User: The target is a histidine kinase from Gluconacetobacter.

Target sequence: MTDKTESNDAESSAGAHRTRRVLHDVRGLLSPAVLMADKLTTHPDPQVRDAAECILNAVEQAVGRLKDLVPQPEPG

Starting binder: DDDEIDEIVDRLVELARNGGSRERFIRLGRLYIDLYRIAGEDEGLRKMLRRFRERLDEESYREILEAYLN

Folding the sequences together gives this model.
Amino acid sequence: MTDKTESNDAESSAGAHRTRRVLHDVRGLLSPAVLMADKLTTHPDPQVRDAAECILNAVEQAVGRLKDLVPQPEPG
Amino acid sequence: DDDEIDEIVDRLVELARNGGSRERFIRLGRLYIDLYRIAGEDEGLRKMLRRFRERLDEESYREILEAYLN
Repeated sequence: MTDKTESNDAESSAGAHRTRRVLHDVRGLLSPAVLMADKLTTHPDPQVRDAAECILNAVEQAVGRLKDLVPQPEPG
Repeated sequence: DDDEIDEIVDRLVELARNGGSRERFIRLGRLYIDLYRIAGEDEGLRKMLRRFRERLDEESYREILEAYLN
């Protein structure tokens, strides 16, 4: 009987590359959004300031969740 | 991108020079460091930290470096 067990290394490596590419793309999207939201925190309209703070909080939480996708040595 | 890194550094330098924005300086610095770390932007992160070292006072640079280590 021929050994047909295929290595999962290629699939794991391919998955890691896709994840890293997505995270790279996410950084490219979120970075300007964070800069824009930060600029809006000094807007003369308090409703705009409030919305900007909500956006920054949401991005912070999203980044916190995205860190779970990266194999990082985080003490828990 | 160098342009993005320059914009980020400009913002954080501005916040560090404003005495009332220390909380925001740390918050934004950590957020960008986290963004670059999760994206695997090791070269970009090193460039950003070098620019911080060149433009921030010693105490502010140390705060950013502590965010990098955490």

All structures and effects on binding here are computed, not measured.

What does Asp34Trp + Ala39Trp + Glu41Arg do to the binder in the first round?

Reply: It is expected to reduce affinity greatly. Trp39 gains a hydrogen bond to target His24, but Arg41 gives up the glutamate's hydrogen bond to that histidine and its salt bridge with target Arg27. Trp34 still touches target Lys67, without the salt bridge. Lost charge pairing may explain the drop, and the starting binder remains the parent sequence.

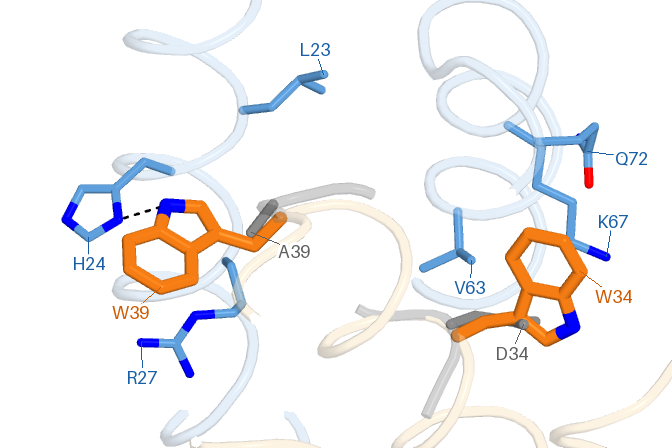
Ala39Trp and Asp34Trp near target His24, Arg27 and Lys67, with old side chains gray, new ones orange and target residues blue. Here and below, any dashes link polar atoms that lie close in one sampled model; the text follows the consensus of the predictions, so the two can differ.

User: What about Glu7Gln?

Reply: Predicted affinity is about the same, so Glu7 stays. Either side chain rests against target Leu35 from the binder's first helix, a contact that apparently needs no charge.

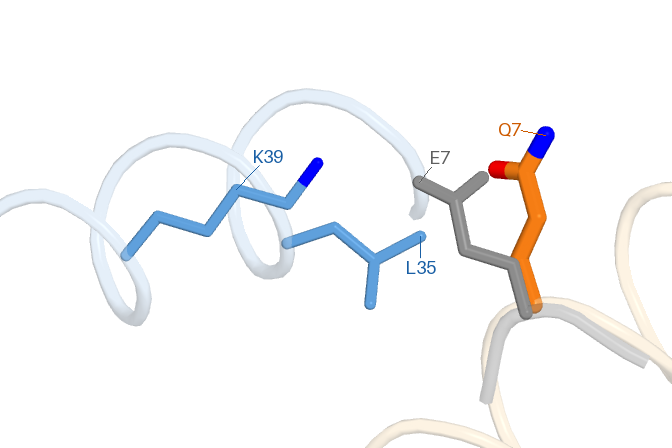
Glu7Gln beside target Leu35 and Lys39.

User: And Tyr36Ala, in the second helix?

Reply: This replacement is expected to reduce affinity and is dropped. The tyrosine lies against target Arg27, which alanine seems too short to reach. The backbone hydrogen bond from binder Ile38 to target Arg20 also disappears.

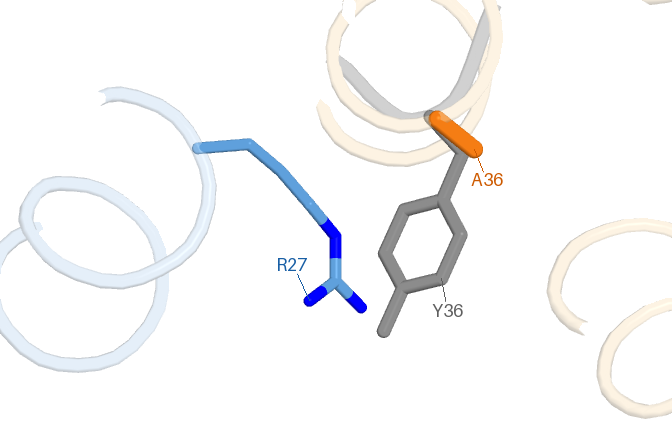
Tyr36Ala beside target Arg27.

User: How does Arg27Val fare?

Reply: Reduced affinity is expected, so the arginine stays. From the second helix, binder Arg27 forms salt bridges with target Glu53 and Glu60 and a hydrogen bond to target Asn57. Short, uncharged valine only grazes Glu60, probably leaving this acidic patch without a partner.

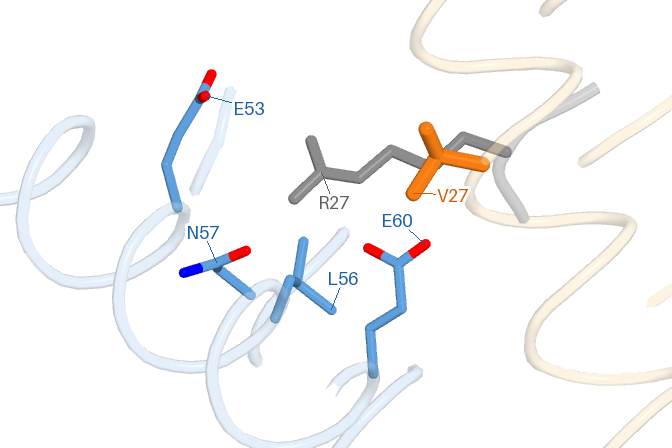
Arg27Val facing target Glu53, Asn57 and Glu60.

User: What happens with Tyr32Arg + Tyr36Glu?

Reply: The pair is expected to reduce affinity and is set aside. Glu36 gains a salt bridge with target Arg27, but binder Glu4 loses its own. Arg32 brings positive charge near that same arginine and loses the tyrosine's packing against target Val34 and Leu35. Either replacement could be responsible.

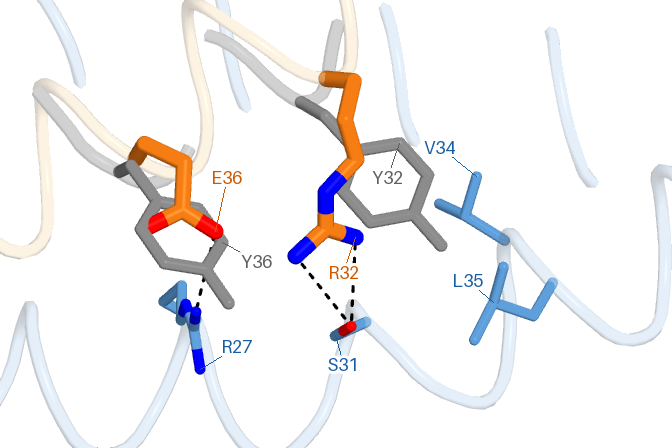
Tyr32Arg + Tyr36Glu near target Arg27, Ser31, Val34 and Leu35.

User: And Arg37Lys + Gly44Glu?

Reply: Together they are expected to enhance affinity, and both enter the parent sequence. Arg37 only brushes target Arg20 and Gln72, whereas Lys37 makes a backbone hydrogen bond to Arg20. Position 44, in the third helix, has no stable target contact either way. Glutamate may support that helix better than glycine, but the effects cannot be separated.

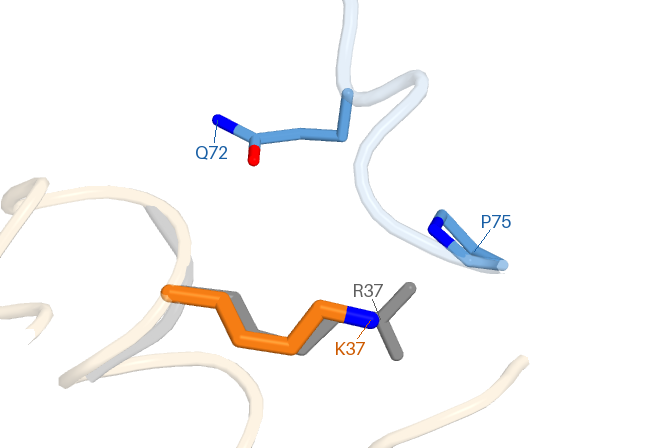
Arg37Lys near target Gln72 and Pro75.

User: What does Arg24Gln + Tyr32Gln + Asp42Phe do?

Reply: This round is expected to enhance affinity, and all three carry forward. Gln32 trades contacts with target Val34 and Leu35 for hydrogen bonds to the side chain and backbone of target Ser31. Gln24 gives up a salt bridge with target Glu53, and position 42 has no lasting contact before or after. The fit at Ser31 may help, though no replacement is tested alone.

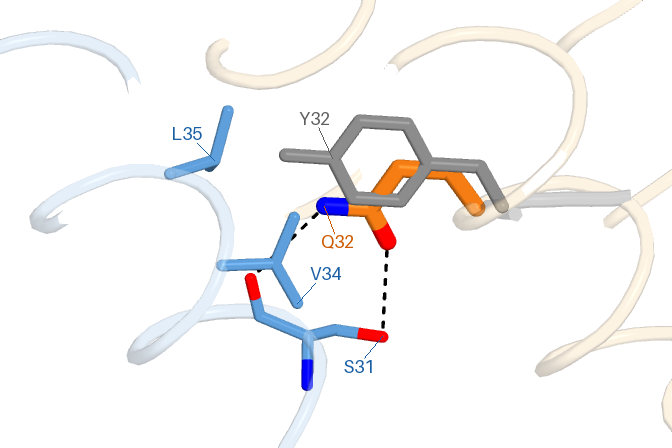
Tyr32Gln beside target Ser31, Val34 and Leu35.

User: How about Arg27Tyr + Leu28Met?

Reply: A large reduction in affinity is expected, so neither is kept. Tyr27 hydrogen-bonds to target Glu60 and the backbone of target Leu56, but loses the arginine's salt bridges. Met28 shifts from target Leu35 to Val34. As with valine at 27, the missing positive charge is a plausible cause.

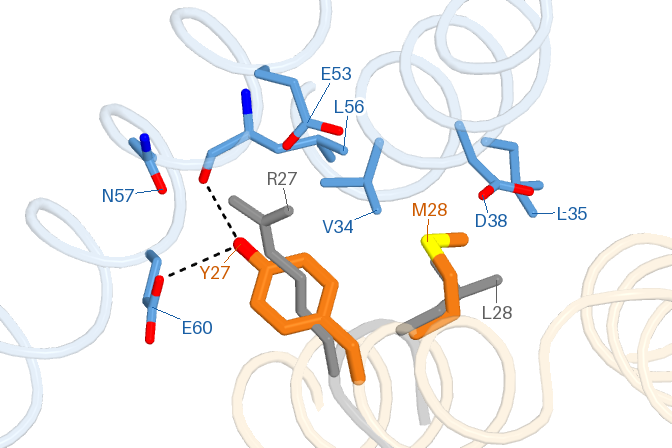
Arg27Tyr + Leu28Met near target Val34, Asp38, Glu53 and Glu60.

User: And Glu7Phe + Ile8Val + Asp34Glu?

Reply: These are expected to reduce affinity sharply and are discarded. Phe7 and Val8 still touch target Leu35, and Glu34 keeps the salt bridge with target Lys67 but no longer packs against it. Binder Leu31 also loses target Val59. Such modest changes do not readily explain so large a drop.

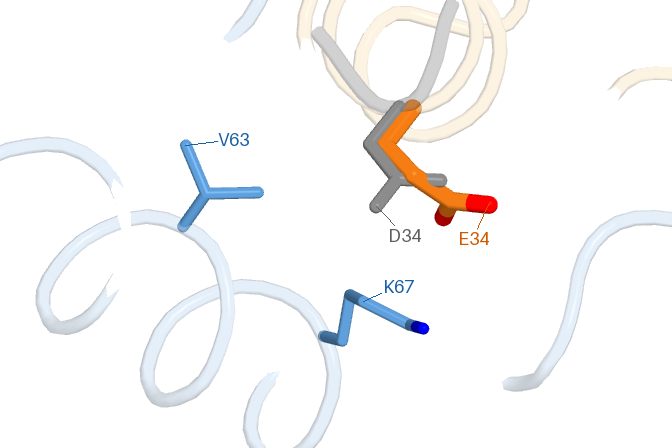
Asp34Glu beside target Val63 and Lys67.

User: What comes of Glu41Tyr?

Reply: It is expected to reduce affinity greatly, so Glu41 stays. This loop glutamate hydrogen-bonds to target His24 and pairs with target Arg27, while the tyrosine variant cannot be placed reliably on the target. An acid seems important here, consistent with the round containing Glu41Arg.

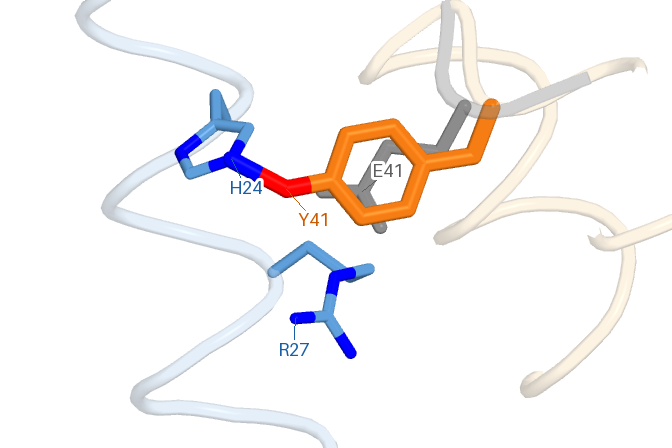
Glu41Tyr near target His24 and Arg27.

User: What about Gln32Glu + Ala39Asp?

Reply: Strongly reduced affinity is expected, and the parent sequence stands. Glu32 still hydrogen-bonds to target Ser31, though no longer to its backbone. Asp39 gains a salt bridge with target Arg27 while binder Glu41 loses its own, so the neighboring acids may compete.

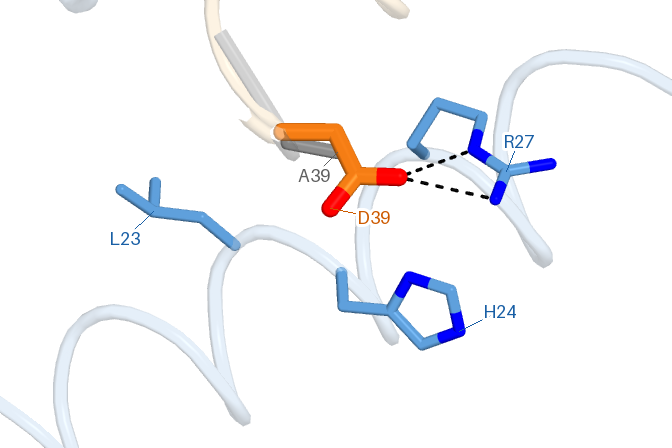
Ala39Asp near target Leu23, His24 and Arg27.

User: How does Glu7Arg + Leu31Ile fare?

Reply: Expected affinity hardly changes, and neither is adopted. Arg7 only skims target Leu35. Ile31 keeps target Val34 and Glu60 but loses Val59 and Val63, while binder Glu4 gains a hydrogen bond to target Ser31. The changes may be minor or may offset each other.

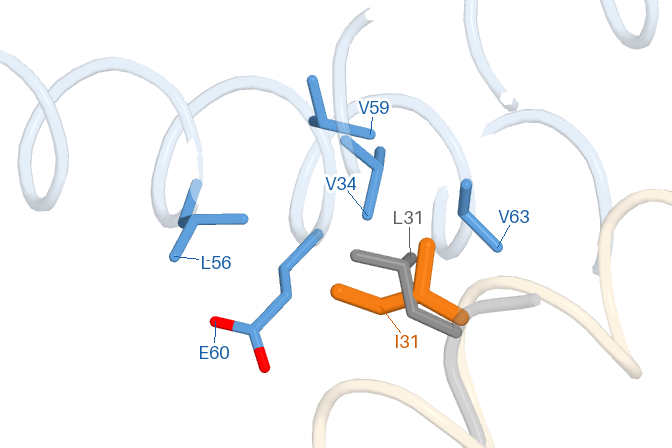
Leu31Ile among target Val34, Val59, Glu60 and Val63.

User: And Ile8Ala + Ile38Phe?

Reply: This pair is expected to reduce affinity greatly, so both isoleucines stay. Ile8 touches target Leu35, and Ile38 sits against target Leu66, Lys67 and Val70. The variant has no dependable bound structure. Alanine may remove useful packing, or phenylalanine may crowd its site.

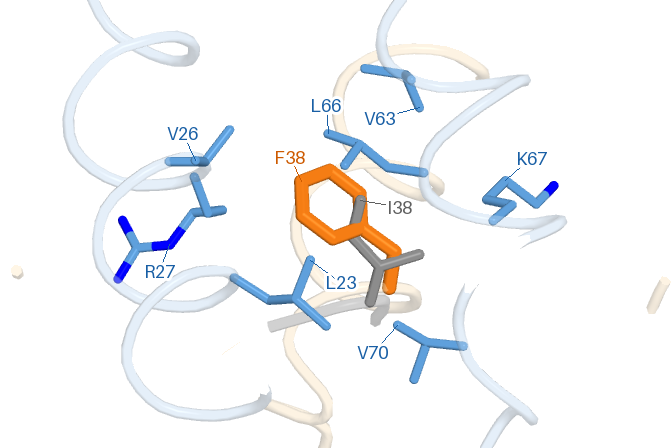
Ile38Phe among target Leu23, Leu66, Lys67 and Val70.

User: What does Leu28Ile do?

Reply: It is expected to enhance affinity and joins the parent sequence. This second-helix position keeps its contact with target Asp38 and exchanges target Leu35 for Val34 and Leu56. Branching closer to the backbone probably suits that hydrophobic surface better, with no change in size.

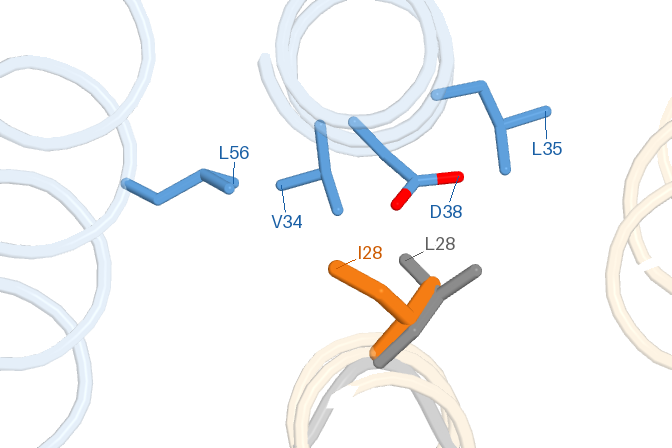
Leu28Ile among target Val34, Leu35, Asp38 and Leu56.

User: What happens with Glu7Ile + Ile8Met + Leu35Glu?

Reply: A steep reduction in affinity is expected, and none is kept. In the parent sequence, binder Leu35 nestles against target Arg27, Leu30 and Val63. Burying a charge there is probably costly, but the variant's placement is uncertain and the first-helix replacements may contribute.

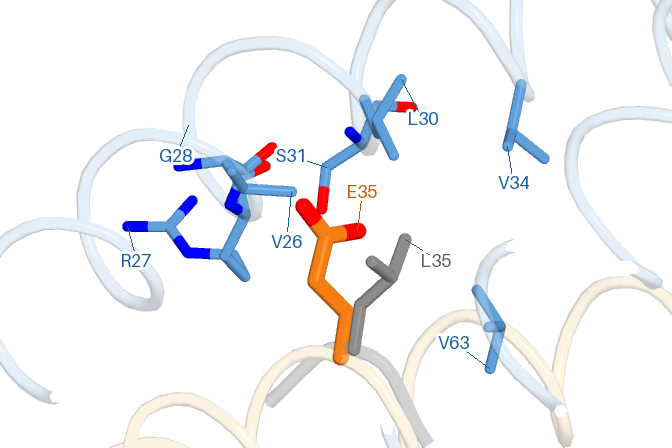
Leu35Glu, overlaid on the parent's pose, near target Arg27, Leu30 and Val63.

User: And Glu7Leu + Arg27Met?

Reply: They are expected to reduce affinity heavily and are dropped. No reliable complex emerges. Glu7 scarcely touches the target, so the likelier cause is that neutral methionine cannot replace the arginine's salt bridges with target Glu53 and Glu60.

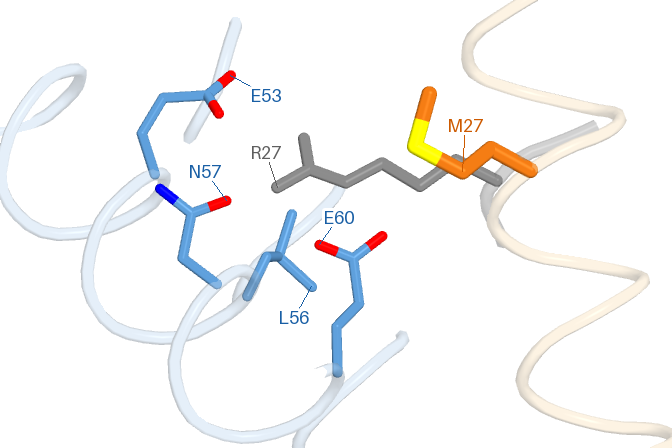
Arg27Met, overlaid on the parent's pose, facing target Glu53, Asn57 and Glu60.

User: How about Tyr36Asp?

Reply: Greatly reduced affinity is expected, so Tyr36 stays. The tyrosine both lies against and hydrogen-bonds to target Arg27, whereas the variant has no trustworthy placement. Taken with Tyr36Ala, this suggests that the ring's reach and surface matter, and that an opposite charge is no substitute.

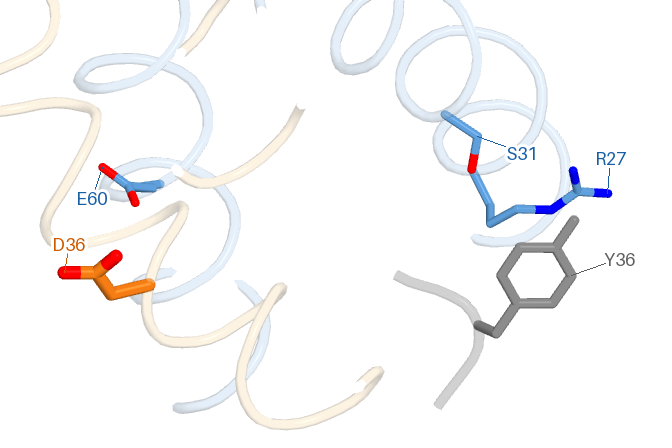
Tyr36Asp, overlaid on the parent's pose, near target Arg27 and Ser31.

User: What comes of Glu7Ala?

Reply: Predicted affinity is essentially unchanged, and the parent sequence is retained. Both residues merely graze target Leu35, suggesting that this position contributes little.

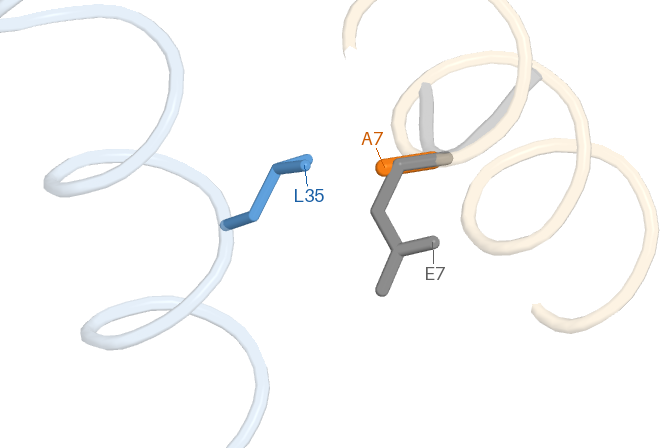
Glu7Ala beside target Leu35.

User: And Asp34Glu + Tyr36Leu + Glu41Arg?

Reply: This round is expected to reduce affinity greatly and is not carried forward. The variant's contacts are uncertain, but it removes the ring and the acid that hold target Arg27, and lengthens the partner of target Lys67. Arg41 may also repel the target arginine, though the individual effects are unresolved.

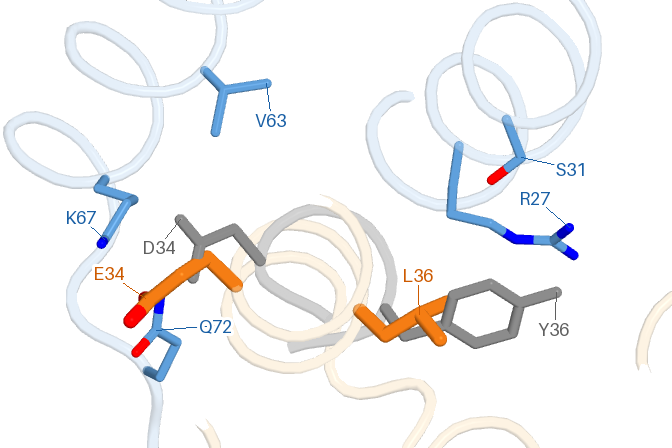
Asp34Glu and Tyr36Leu, overlaid on the parent's pose, near target Arg27, Val63 and Lys67.

User: Which design is best overall, and what does this target want?

Reply: The best carries Arg24Gln + Leu28Ile + Tyr32Gln + Arg37Lys + Asp42Phe + Gly44Glu. Together these are expected to enhance affinity greatly over the start, and the interface is modelled with confidence.

Final binder: DDDEIDEIVDRLVELARNGGSREQFIRIGRLQIDLYKIAGEFEELRKMLRRFRERLDEESYREILEAYLN

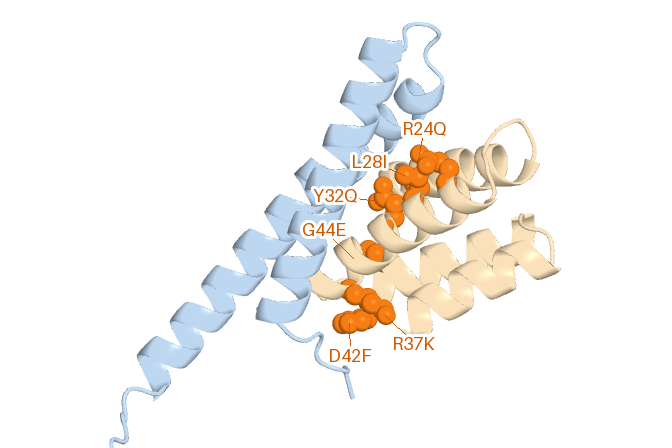
The final complex, with the target pale blue, the binder pale orange and side chains that differ from the start as orange spheres.

The predictions favor an interface carried by the binder's second helix, with aliphatic side chains at its center. Ile28, Leu31, Leu35 and Ile38 cover a hydrophobic strip that includes target Leu30, Val34, Leu56, Val63 and Leu66. Shape matters here, as isoleucine outperforms leucine at 28.

Around that center, they favor matched polar partners: binder Arg27 for target Glu53 and Glu60, binder Glu41 for target His24 and Arg27, and binder Tyr36 against that same arginine. Binder Asp34 pairs with target Lys67 and binder Gln32 with target Ser31, though neither is tested alone. In the first helix, Ile8 touches target Leu35, while position 7 tolerates glutamine or alanine.

The predictions argue against removing the charge at binder positions 27 or 41, or the ring at 36. Less certainly, since these come in combinations, they also disfavor acids at 35 or 39 and a bulky ring at 38.